# Reading a minibinder's interface with SecB, swap by swap

Target, preprotein translocase subunit SecB: MDFDKDKYKKLIKDVKIMNILLKELKIDDVKLPNKDNEDVQVELTYKCENFNSVNDIIEFYPLFNISVLKNKDVFVNIEFTLRAIYEIEDLKSYDQVYIAEFIDRNIPVNVWPYAREIISSLTTRIGYPALVIDPFKRS

Starting binder, a 93-residue minibinder: NINNEELAKRVKPIRIRIRILGPNKYEAIFELFQGGKEILELIIKRDGDNLEVELPKAENLDDSAIDFVEFVLAFDFGEEVKERFKELVKKVQ

The two are predicted to dock like this:
Amino acid sequence: MDFDKDKYKKLIKDVKIMNILLKELKIDDVKLPNKDNEDVQVELTYKCENFNSVNDIIEFYPLFNISVLKNKDVFVNIEFTLRAIYEIEDLKSYDQVYIAEFIDRNIPVNVWPYAREIISSLTTRIGYPALVIDPFKRS
Amino acid sequence: NINNEELAKRVKPIRIRIRILGPNKYEAIFELFQGGKEILELIIKRDGDNLEVELPKAENLDDSAIDFVEFVLAFDFGEEVKERFKELVKKVQ
Repeated sequence: MDFDKDKYKKLIKDVKIMNILLKELKIDDVKLPNKDNEDVQVELTYKCENFNSVNDIIEFYPLFNISVLKNKDVFVNIEFTLRAIYEIEDLKSYDQVYIAEFIDRNIPVNVWPYAREIISSLTTRIGYPALVIDPFKRS
Repeated sequence: NINNEELAKRVKPIRIRIRILGPNKYEAIFELFQGGKEILELIIKRDGDNLEVELPKAENLDDSAIDFVEFVLAFDFGEEVKERFKELVKKVQ
């Protein structure tokens, strides 16, 4: 019923990342970039709303959707789903409230480097090198 | 037990919106949602040498909100933003 912080700490102590894989990828509405200085917007959404499990193995399906817009027109949309596989010791002992907390707190941090690499690679290949999603890591 | 509808209401999806307005000028908005409602927002605006940061207030920071802001800081907004957030997190912890 209530969320027990000590039980959640045990979950985190015992969790192992087994693998992070690409499950599905779709890219739509590819238009060539133009070079003017007009308003360019990048929108990214992330959500993870389901999982499957067998014994102590649990798979999550983080969904990423990225759009590049200019003057409110969609120039490219990239959507992909990852398969994030974990082993959680004594998984059956955790109500879904703990699984929801794990989805919110841990999965984004674990999968973001994979998503960033996928986004950077794809945007570069379609002619958007100036629109790499990680603008704050430029040196 | 939680069914799929209840899980979807409990989890907190993320939206990131970046508007590139010119050389050294941008707006970045990081949003956290729950049950279809925005529950937390972090805004970073740069205009040349001017940097504006809107961070969550300390009383709004539970553990998942702290993790979200730390996730945002991995985007390397520079040391000024990092220092302001470090002080905020220390006050809560």

The binder's first strand pairs with the target's strand from Val40 to Tyr46. Its first helix lies against target Phe51, Ala100 and Ile103, and its second reaches target Arg105 and Trp112. Every structure and outcome here comes from computation, not experiment. Swaps always name binder residues.

## 1. p.Leu7Ala/p.Asp67Gln

Leu7 nestles among target Glu49, Phe51, Ala100 and Ile103, while Asp67 forms a salt bridge with target Arg105. Against the starting design, the pair is predicted to leave a far poorer binder, and is dropped.

Of those partners, Ala7 keeps only Phe51. Gln67 rests on Arg105 and hydrogen-bonds to target Glu101. Lost hydrophobic packing and the lost charge pair could both contribute.

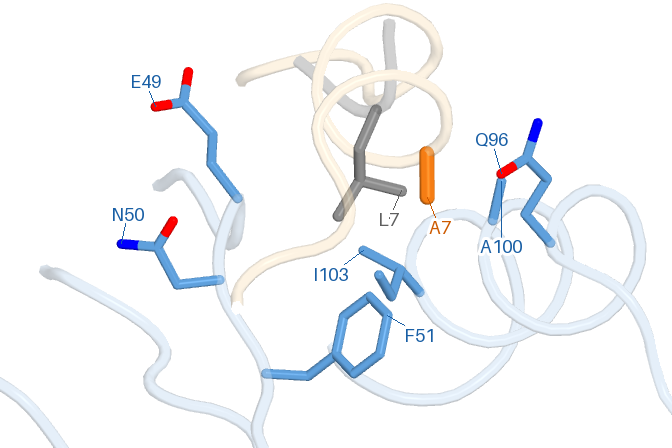
The p.Leu7Ala site, old side chain gray and new orange, with target residues including Phe51, Ala100 and Ile103 in blue. Each close-up shows one of several predicted models, with close polar atoms joined by dashes; the discussion ignores those that don't recur across predictions.

## 2. p.Ile2Val/p.Val11Ala/p.Ile20Met

Ile2 touches target Gln96, and Val11 covers target Ala100 and Ile103. Ile20 pairs its backbone with target Val40 and contacts target Leu131. Together, the swaps disfavor predicted binding and are discarded.

Val2 retains its contact, and Met20 keeps the pairing but leaves Leu131. Ala11 touches target Glu49 instead of the hydrophobic patch. Uncovering that patch is a plausible cost, though no swap is isolated.

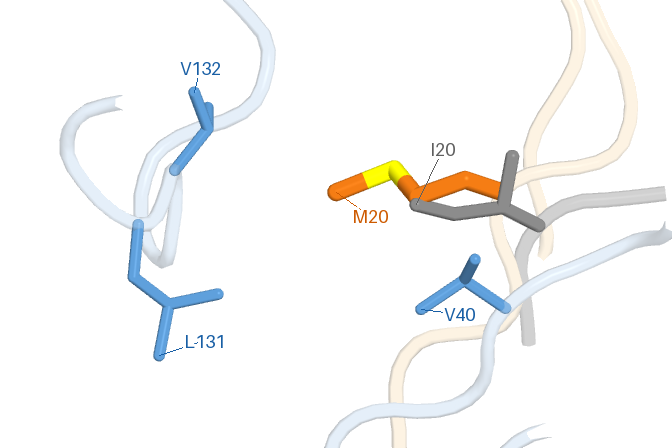
The p.Ile20Met site with target Val40, Leu131 and Val132.

## 3. p.Asp67Trp/p.Phe75Trp

Asp67 bridges to target Arg105, and Phe75 lies against target Trp112 and Phe136. Compared with the starting design, the pair is predicted to enhance affinity, and becomes the best design so far.

Trp67 rests on target Asp104 and Arg105, while Trp75 contacts target Ile133 and Pro135. A broad aromatic ring can lie along arginine, perhaps more than repaying the lost salt bridge, but either tryptophan could be responsible.

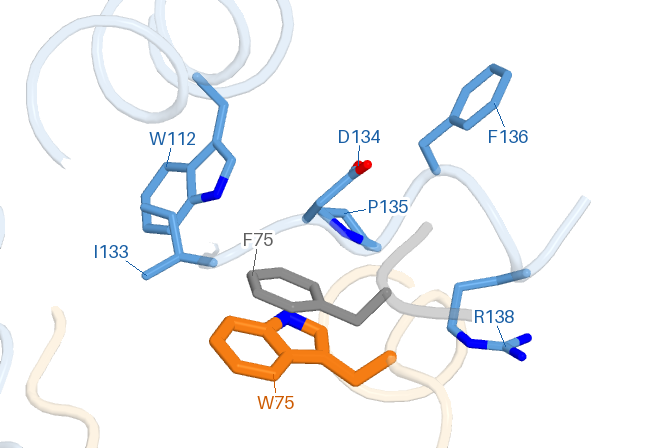
The p.Phe75Trp site with target Trp112, Ile133, Pro135 and Phe136.

## 4. p.Glu6Ser/p.Ala74Asp

Glu6 leans on target Gln96, and Ala74 on target Pro135. The predicted consequence for complex formation is little difference, so neither swap is kept.

Ser6 hydrogen-bonds to Gln96, while Asp74 only grazes target Asp134 and Lys137. Both positions seem peripheral enough to accept these polar replacements.

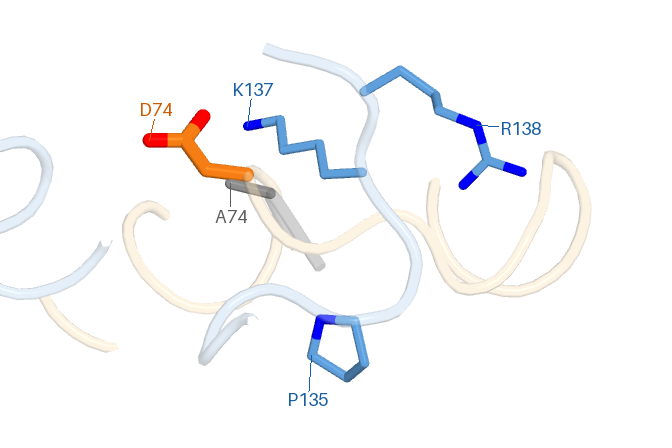
The p.Ala74Asp site with target Pro135, Lys137 and Arg138.

## 5. p.Glu6Lys/p.Leu7Pro

Glu6 meets target Gln96, and Leu7 sits against target Phe51, Ala100 and Ile103. This variant is a weaker predicted binder than the best design so far, and is set aside.

The binder shifts on the target. Lys6 moves to target Asn50, Pro7 loses Ala100, and binder Ile2, Asn4 and Ala8 lose contacts. Proline lacks a backbone amide hydrogen and may distort the helix, although the charge reversal could also matter.

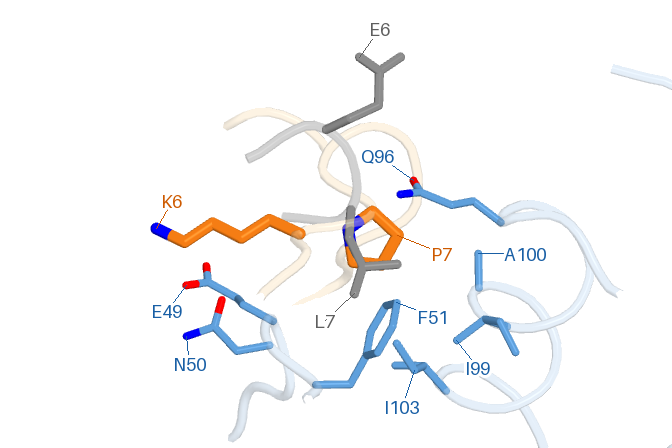
The p.Glu6Lys/p.Leu7Pro sites with target Asn50, Phe51, Gln96, Ala100 and Ile103.

## 6. p.Asn4Gln/p.Arg19Leu

Asn4 touches target Asn50, and Arg19 forms a salt bridge with target Asp39. Against the best design so far, the pair is predicted to leave binding essentially unchanged, and is not adopted.

Gln4 adds a hydrogen bond to the backbone of target Phe51, while Leu19 scarcely reaches the target. Either the effects cancel or the salt bridge is worth little.

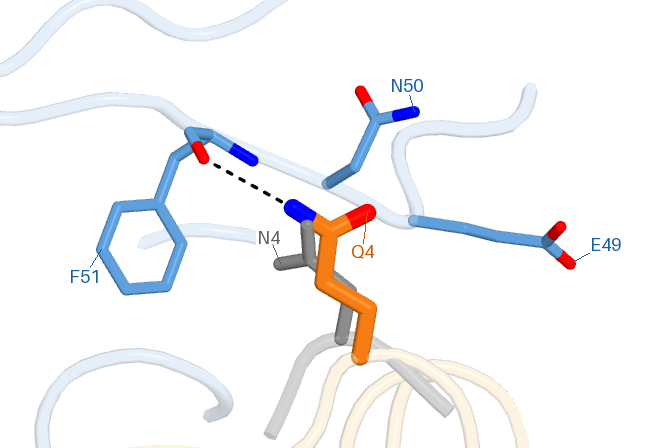
The p.Asn4Gln site with target Glu49, Asn50 and Phe51.

## 7. p.Asn1Thr/p.Arg19Glu

Asn1 brushes target Lys92, and Arg19 pairs with target Asp39. These swaps have a roughly neutral influence on predicted binding, and neither carries forward.

Thr1 hydrogen-bonds to target Asn52. Glu19 rests on target Gln41, its negative charge close to Asp39. Tolerance of even this reversal suggests that the charge pair matters little, perhaps because water screens it.

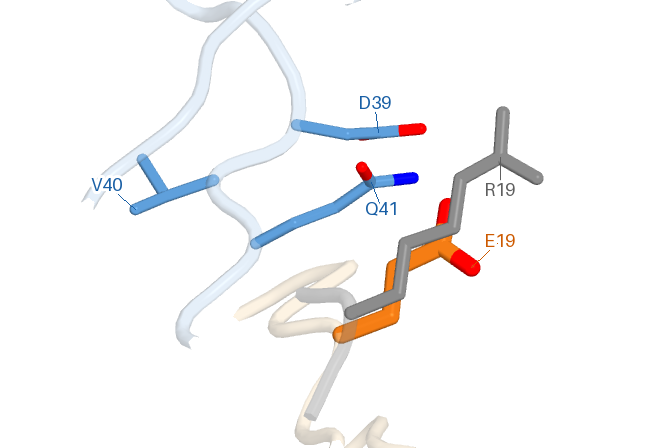
The p.Arg19Glu site with target Asp39, Val40 and Gln41.

## 8. p.Glu6Gln/p.Arg19Tyr

Again the starting contacts are Glu6 with target Gln96 and Arg19 with target Asp39. The pair is predicted to preserve affinity, so the best design so far stands.

Gln6 hardly meets Gln96, and Tyr19 lies on target Gln41. Position 19 has now accepted aliphatic, acidic and aromatic side chains, which argues that it is permissive.

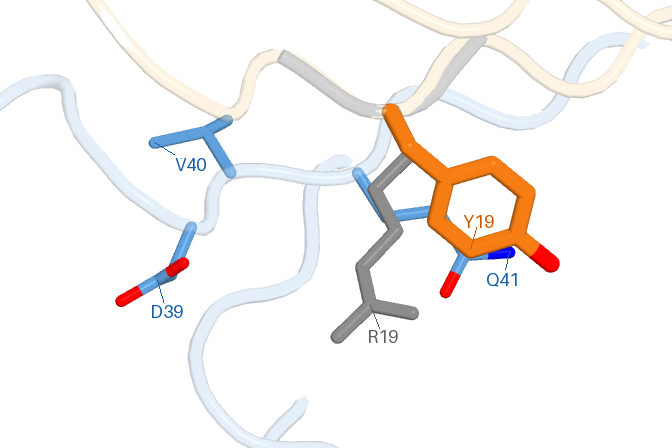
The p.Arg19Tyr site with target Asp39, Val40 and Gln41.

## 9. p.Glu6Asp/p.Lys12Gln

Glu6 contacts target Gln96. Lys12 holds target Asp104 through packing, a backbone hydrogen bond and a salt bridge. For complex formation, the predicted result is a loss, and the pair is dropped.

Asp6 nearly loses Gln96. Gln12 hydrogen-bonds to Asp104 and the backbone of target Cys48, and binder Arg10 takes up a salt bridge with Asp104. However, binder Leu7 leaves target Ile103, and binder Val11 leaves target Ala100. Since position 6 has tolerated other swaps, Lys12 may help seat this region, though aspartate could also destabilize the helix.

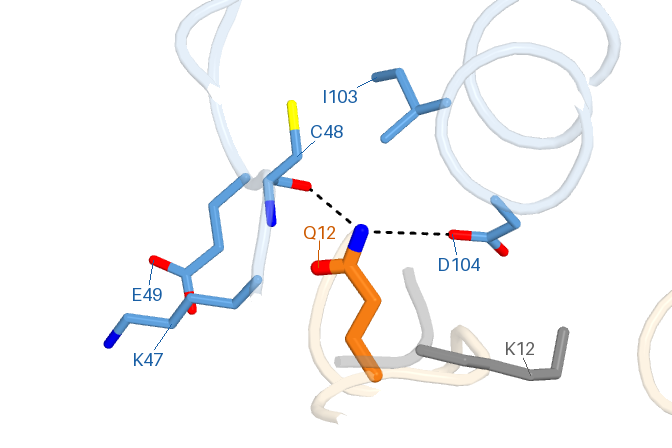
The p.Lys12Gln site with target Cys48, Ile103 and Asp104.

## 10. p.Pro13Gln/p.Asp76Leu

Pro13 rests on target Lys47, and Asp76 just skims target Arg138. This variant is a stronger predicted binder and becomes the best design so far.

Gln13 keeps Lys47 and hydrogen-bonds to target Glu49, while Leu76 contacts target Ile133. Binder Phe68 also settles against target Tyr46 and Pro108, though some contacts elsewhere disappear. Glutamine may suit the polar strand, and leucine the hydrophobic surface, but their shares cannot be separated.

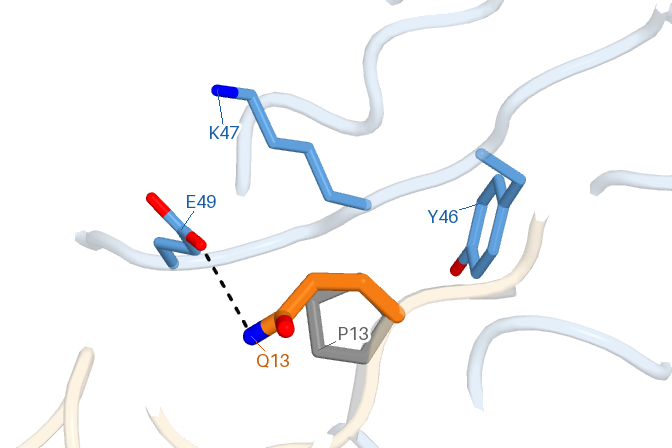
The p.Pro13Gln site with target Tyr46, Lys47 and Glu49.

## 11. p.Arg19Leu/p.Ser64Ala

Arg19 engages target Asp39 and Gln41, while Ser64 lightly brushes target Glu101 and Asp104. Against the best design so far, predicted binding is about the same, so both swaps are left behind.

Neither Leu19 nor Ala64 makes more than glancing contact, and binder Leu21 now touches Asp39. Once more, the salt bridge looks dispensable.

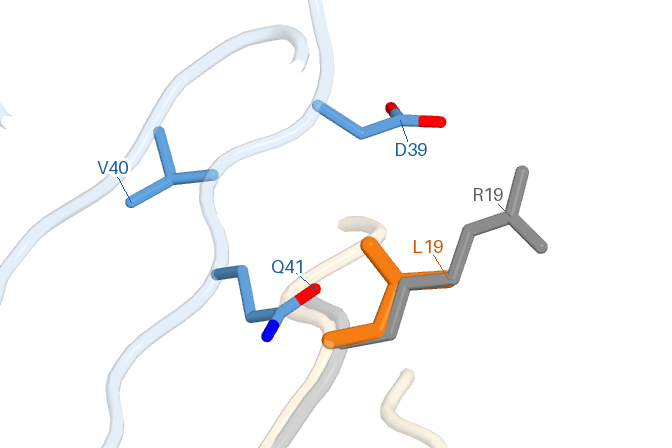
The p.Arg19Leu site with target Asp39, Val40 and Gln41.

## 12. p.Ile20Val/p.Trp75His

Ile20 contacts target Val40 and Phe136, and Trp75 now lies across target Trp112, Pro113 and Arg116. The swaps have little influence on predicted binding and are not retained.

Val20 keeps only its backbone pairing with Val40, and His75 keeps only Trp112. Those surviving contacts may be the ones that count, making the extra bulk unnecessary.

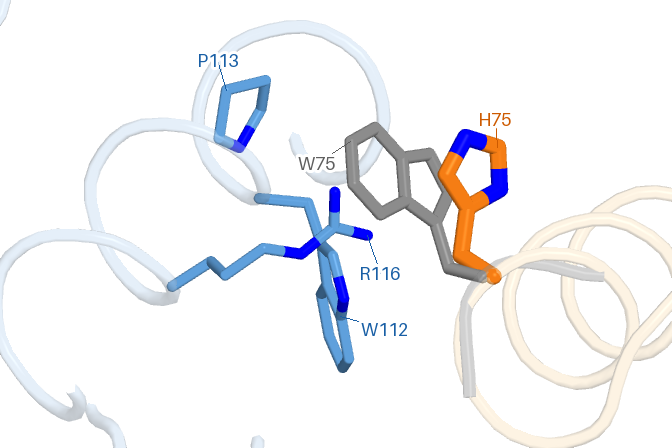
The p.Trp75His site with target Trp112, Pro113 and Arg116.

## 13. p.Ser64Ala/p.Phe68Met/p.Trp75Phe

Ser64 grazes target Glu101 and Asp104, Phe68 contacts target Tyr46 and Pro108, and Trp75 covers target Trp112, Pro113 and Arg116. Compared with the best design so far, the trio is predicted to enhance affinity, and takes its place.

Ala64 meets target Arg105, Met68 adds target Asp104 to that position's contacts, and Phe75 keeps the tryptophan's partners. Binder Asp63 regains a salt bridge with target Lys5. Flexible methionine may fit better than a rigid ring. Ala64 brought no evident gain in trial 11, but that does not isolate Met68.

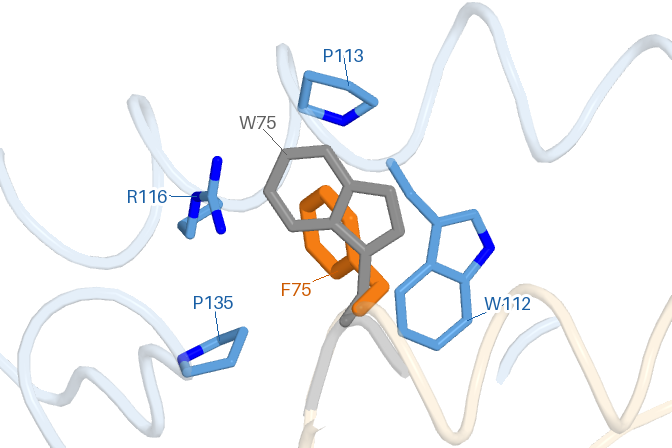
The p.Trp75Phe site with target Trp112, Pro113, Arg116 and Pro135.

## 14. p.Glu6Arg/p.Gln13Leu/p.Arg17Gln

Glu6 hydrogen-bonds to target Gln96, Gln13 engages target Lys47 and Glu49, and Arg17 lies on target Glu43. The predicted consequence for complex formation is a large loss, and all are discarded.

The binder repositions, leaving Leu13 and Gln17 without stable partners and Arg6 merely brushing target Met1. Binder Ile2 and Asn4 lose contacts too. Removing polar partners for the target's charged strand may unsettle the pairing, though Arg6 could share the blame.

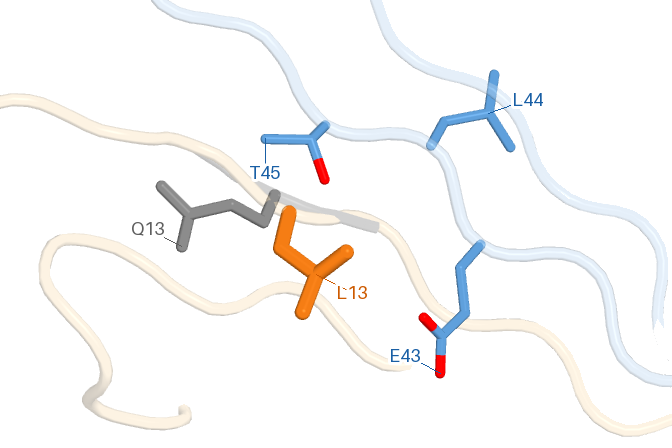
The p.Gln13Leu site, with the old binder laid onto the new pose, beside target Glu43, Leu44 and Thr45.

## 15. p.Ile20Met/p.Leu76Val

Ile20 pairs with and rests on target Val40, and Leu76 now touches target Trp112. This variant is much like the best design so far in predicted binding, and is not kept.

Both replacements hold those contacts, with Met20 adding target Phe136 and Val76 adding target Ile133. These sites seem to accept various hydrophobic shapes. In hindsight, Met20 is a less likely cause of trial 2's setback.

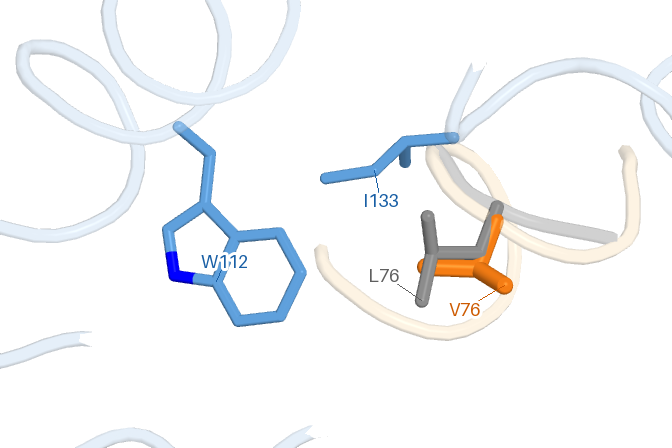
The p.Leu76Val site with target Trp112 and Ile133.

## 16. p.Ile2Met/p.Asn4Ile/p.Leu21Arg

Ile2 contacts target Phe51 and Gln96. Asn4 touches target Asn50 and hydrogen-bonds to Phe51's backbone, while Leu21 meets target Asp39. The swaps are predicted to leave a comparable binder, so the best design so far stays.

Met2 contacts target Gln96 and Val97, with a backbone hydrogen bond to the former. Ile4 trades its hydrogen bond for packing on Phe51. Arg21 finds no lasting partner, a reminder that a nearby opposite charge does not guarantee a salt bridge.

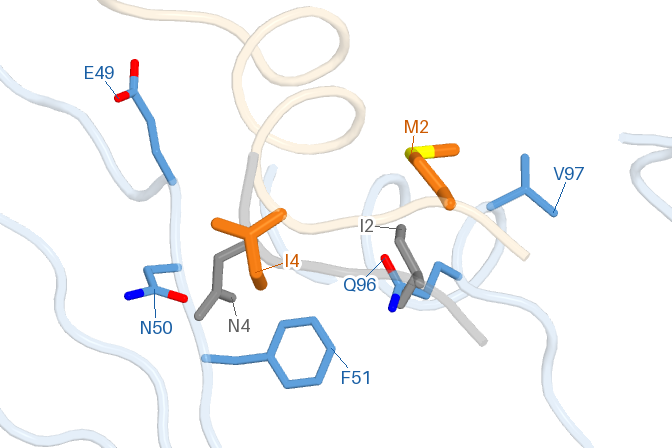
The p.Ile2Met/p.Asn4Ile sites with target Asn50, Phe51, Gln96 and Val97.

## 17. p.Phe75Leu/p.Leu76Tyr

Phe75 spans target Trp112, Pro113 and Arg116, and Leu76 adjoins Trp112. The pair has a roughly neutral influence on predicted binding and is not carried forward.

Leu75 and Tyr76 both contact Trp112 and Arg116, and Leu75's backbone hydrogen-bonds to Arg116. This surface apparently accepts the ring at either position.

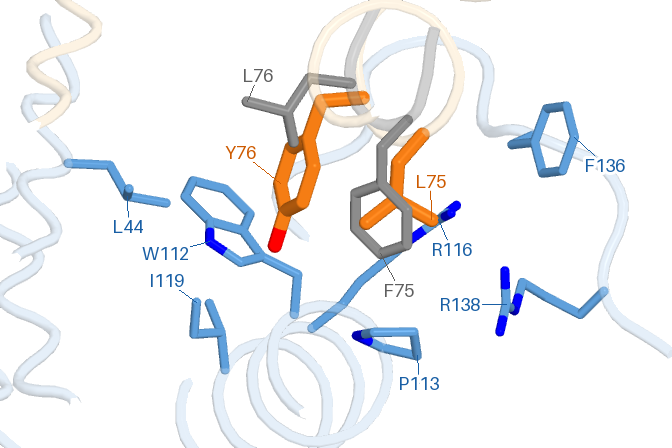
The p.Phe75Leu/p.Leu76Tyr sites with target Trp112, Pro113 and Arg116.

## What the predictions favor

The best design overall comes from trial 13: NINNEELAKRVKQIRIRIRILGPNKYEAIFELFQGGKEILELIIKRDGDNLEVELPKAENLDDAAIWMVEFVLAFLFGEEVKERFKELVKKVQ

It carries p.Pro13Gln/p.Ser64Ala/p.Asp67Trp/p.Phe68Met/p.Asp76Leu, with position 75 back at phenylalanine. It is predicted to bind far better than the start, with a confidently modelled interface.

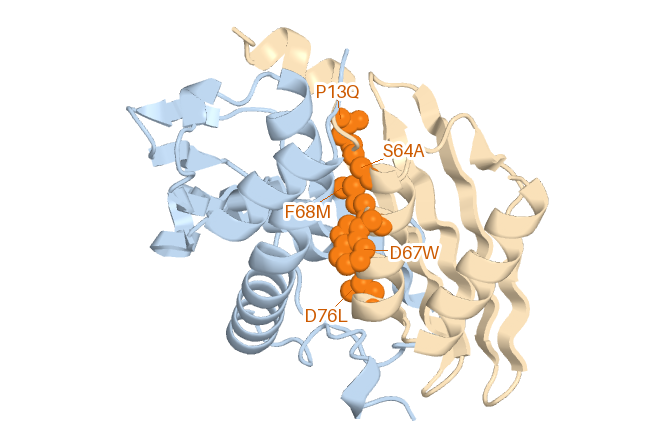
The final complex, target pale blue and binder pale orange, with side chains that differ from the start as orange spheres.

The predictions favor a binder strand whose positions 14, 16, 18 and 20 pair with the backbones of target Tyr46, Leu44, Val42 and Val40. Alongside it, they favor binder Leu7 and Val11 over the hydrophobic patch around target Ala100 and Ile103, binder Lys12 at target Asp104, and polar binder Gln13 and Arg17 facing target Glu49 and Glu43.

On the binder's second helix, they favor tryptophan at 67 against target Arg105, methionine at 68 between target Tyr46 and Pro108, and hydrophobic side chains at 71, 72, 75 and 76 around target Trp112. Binder positions 4, 19, 20 and 75 tolerate variety.

Because swaps come in groups, the cautions are inferences. The predictions argue against shrinking binder residue 7 or 11, putting proline in the first helix, removing Lys12's charge, or replacing Gln13 and Arg17 together.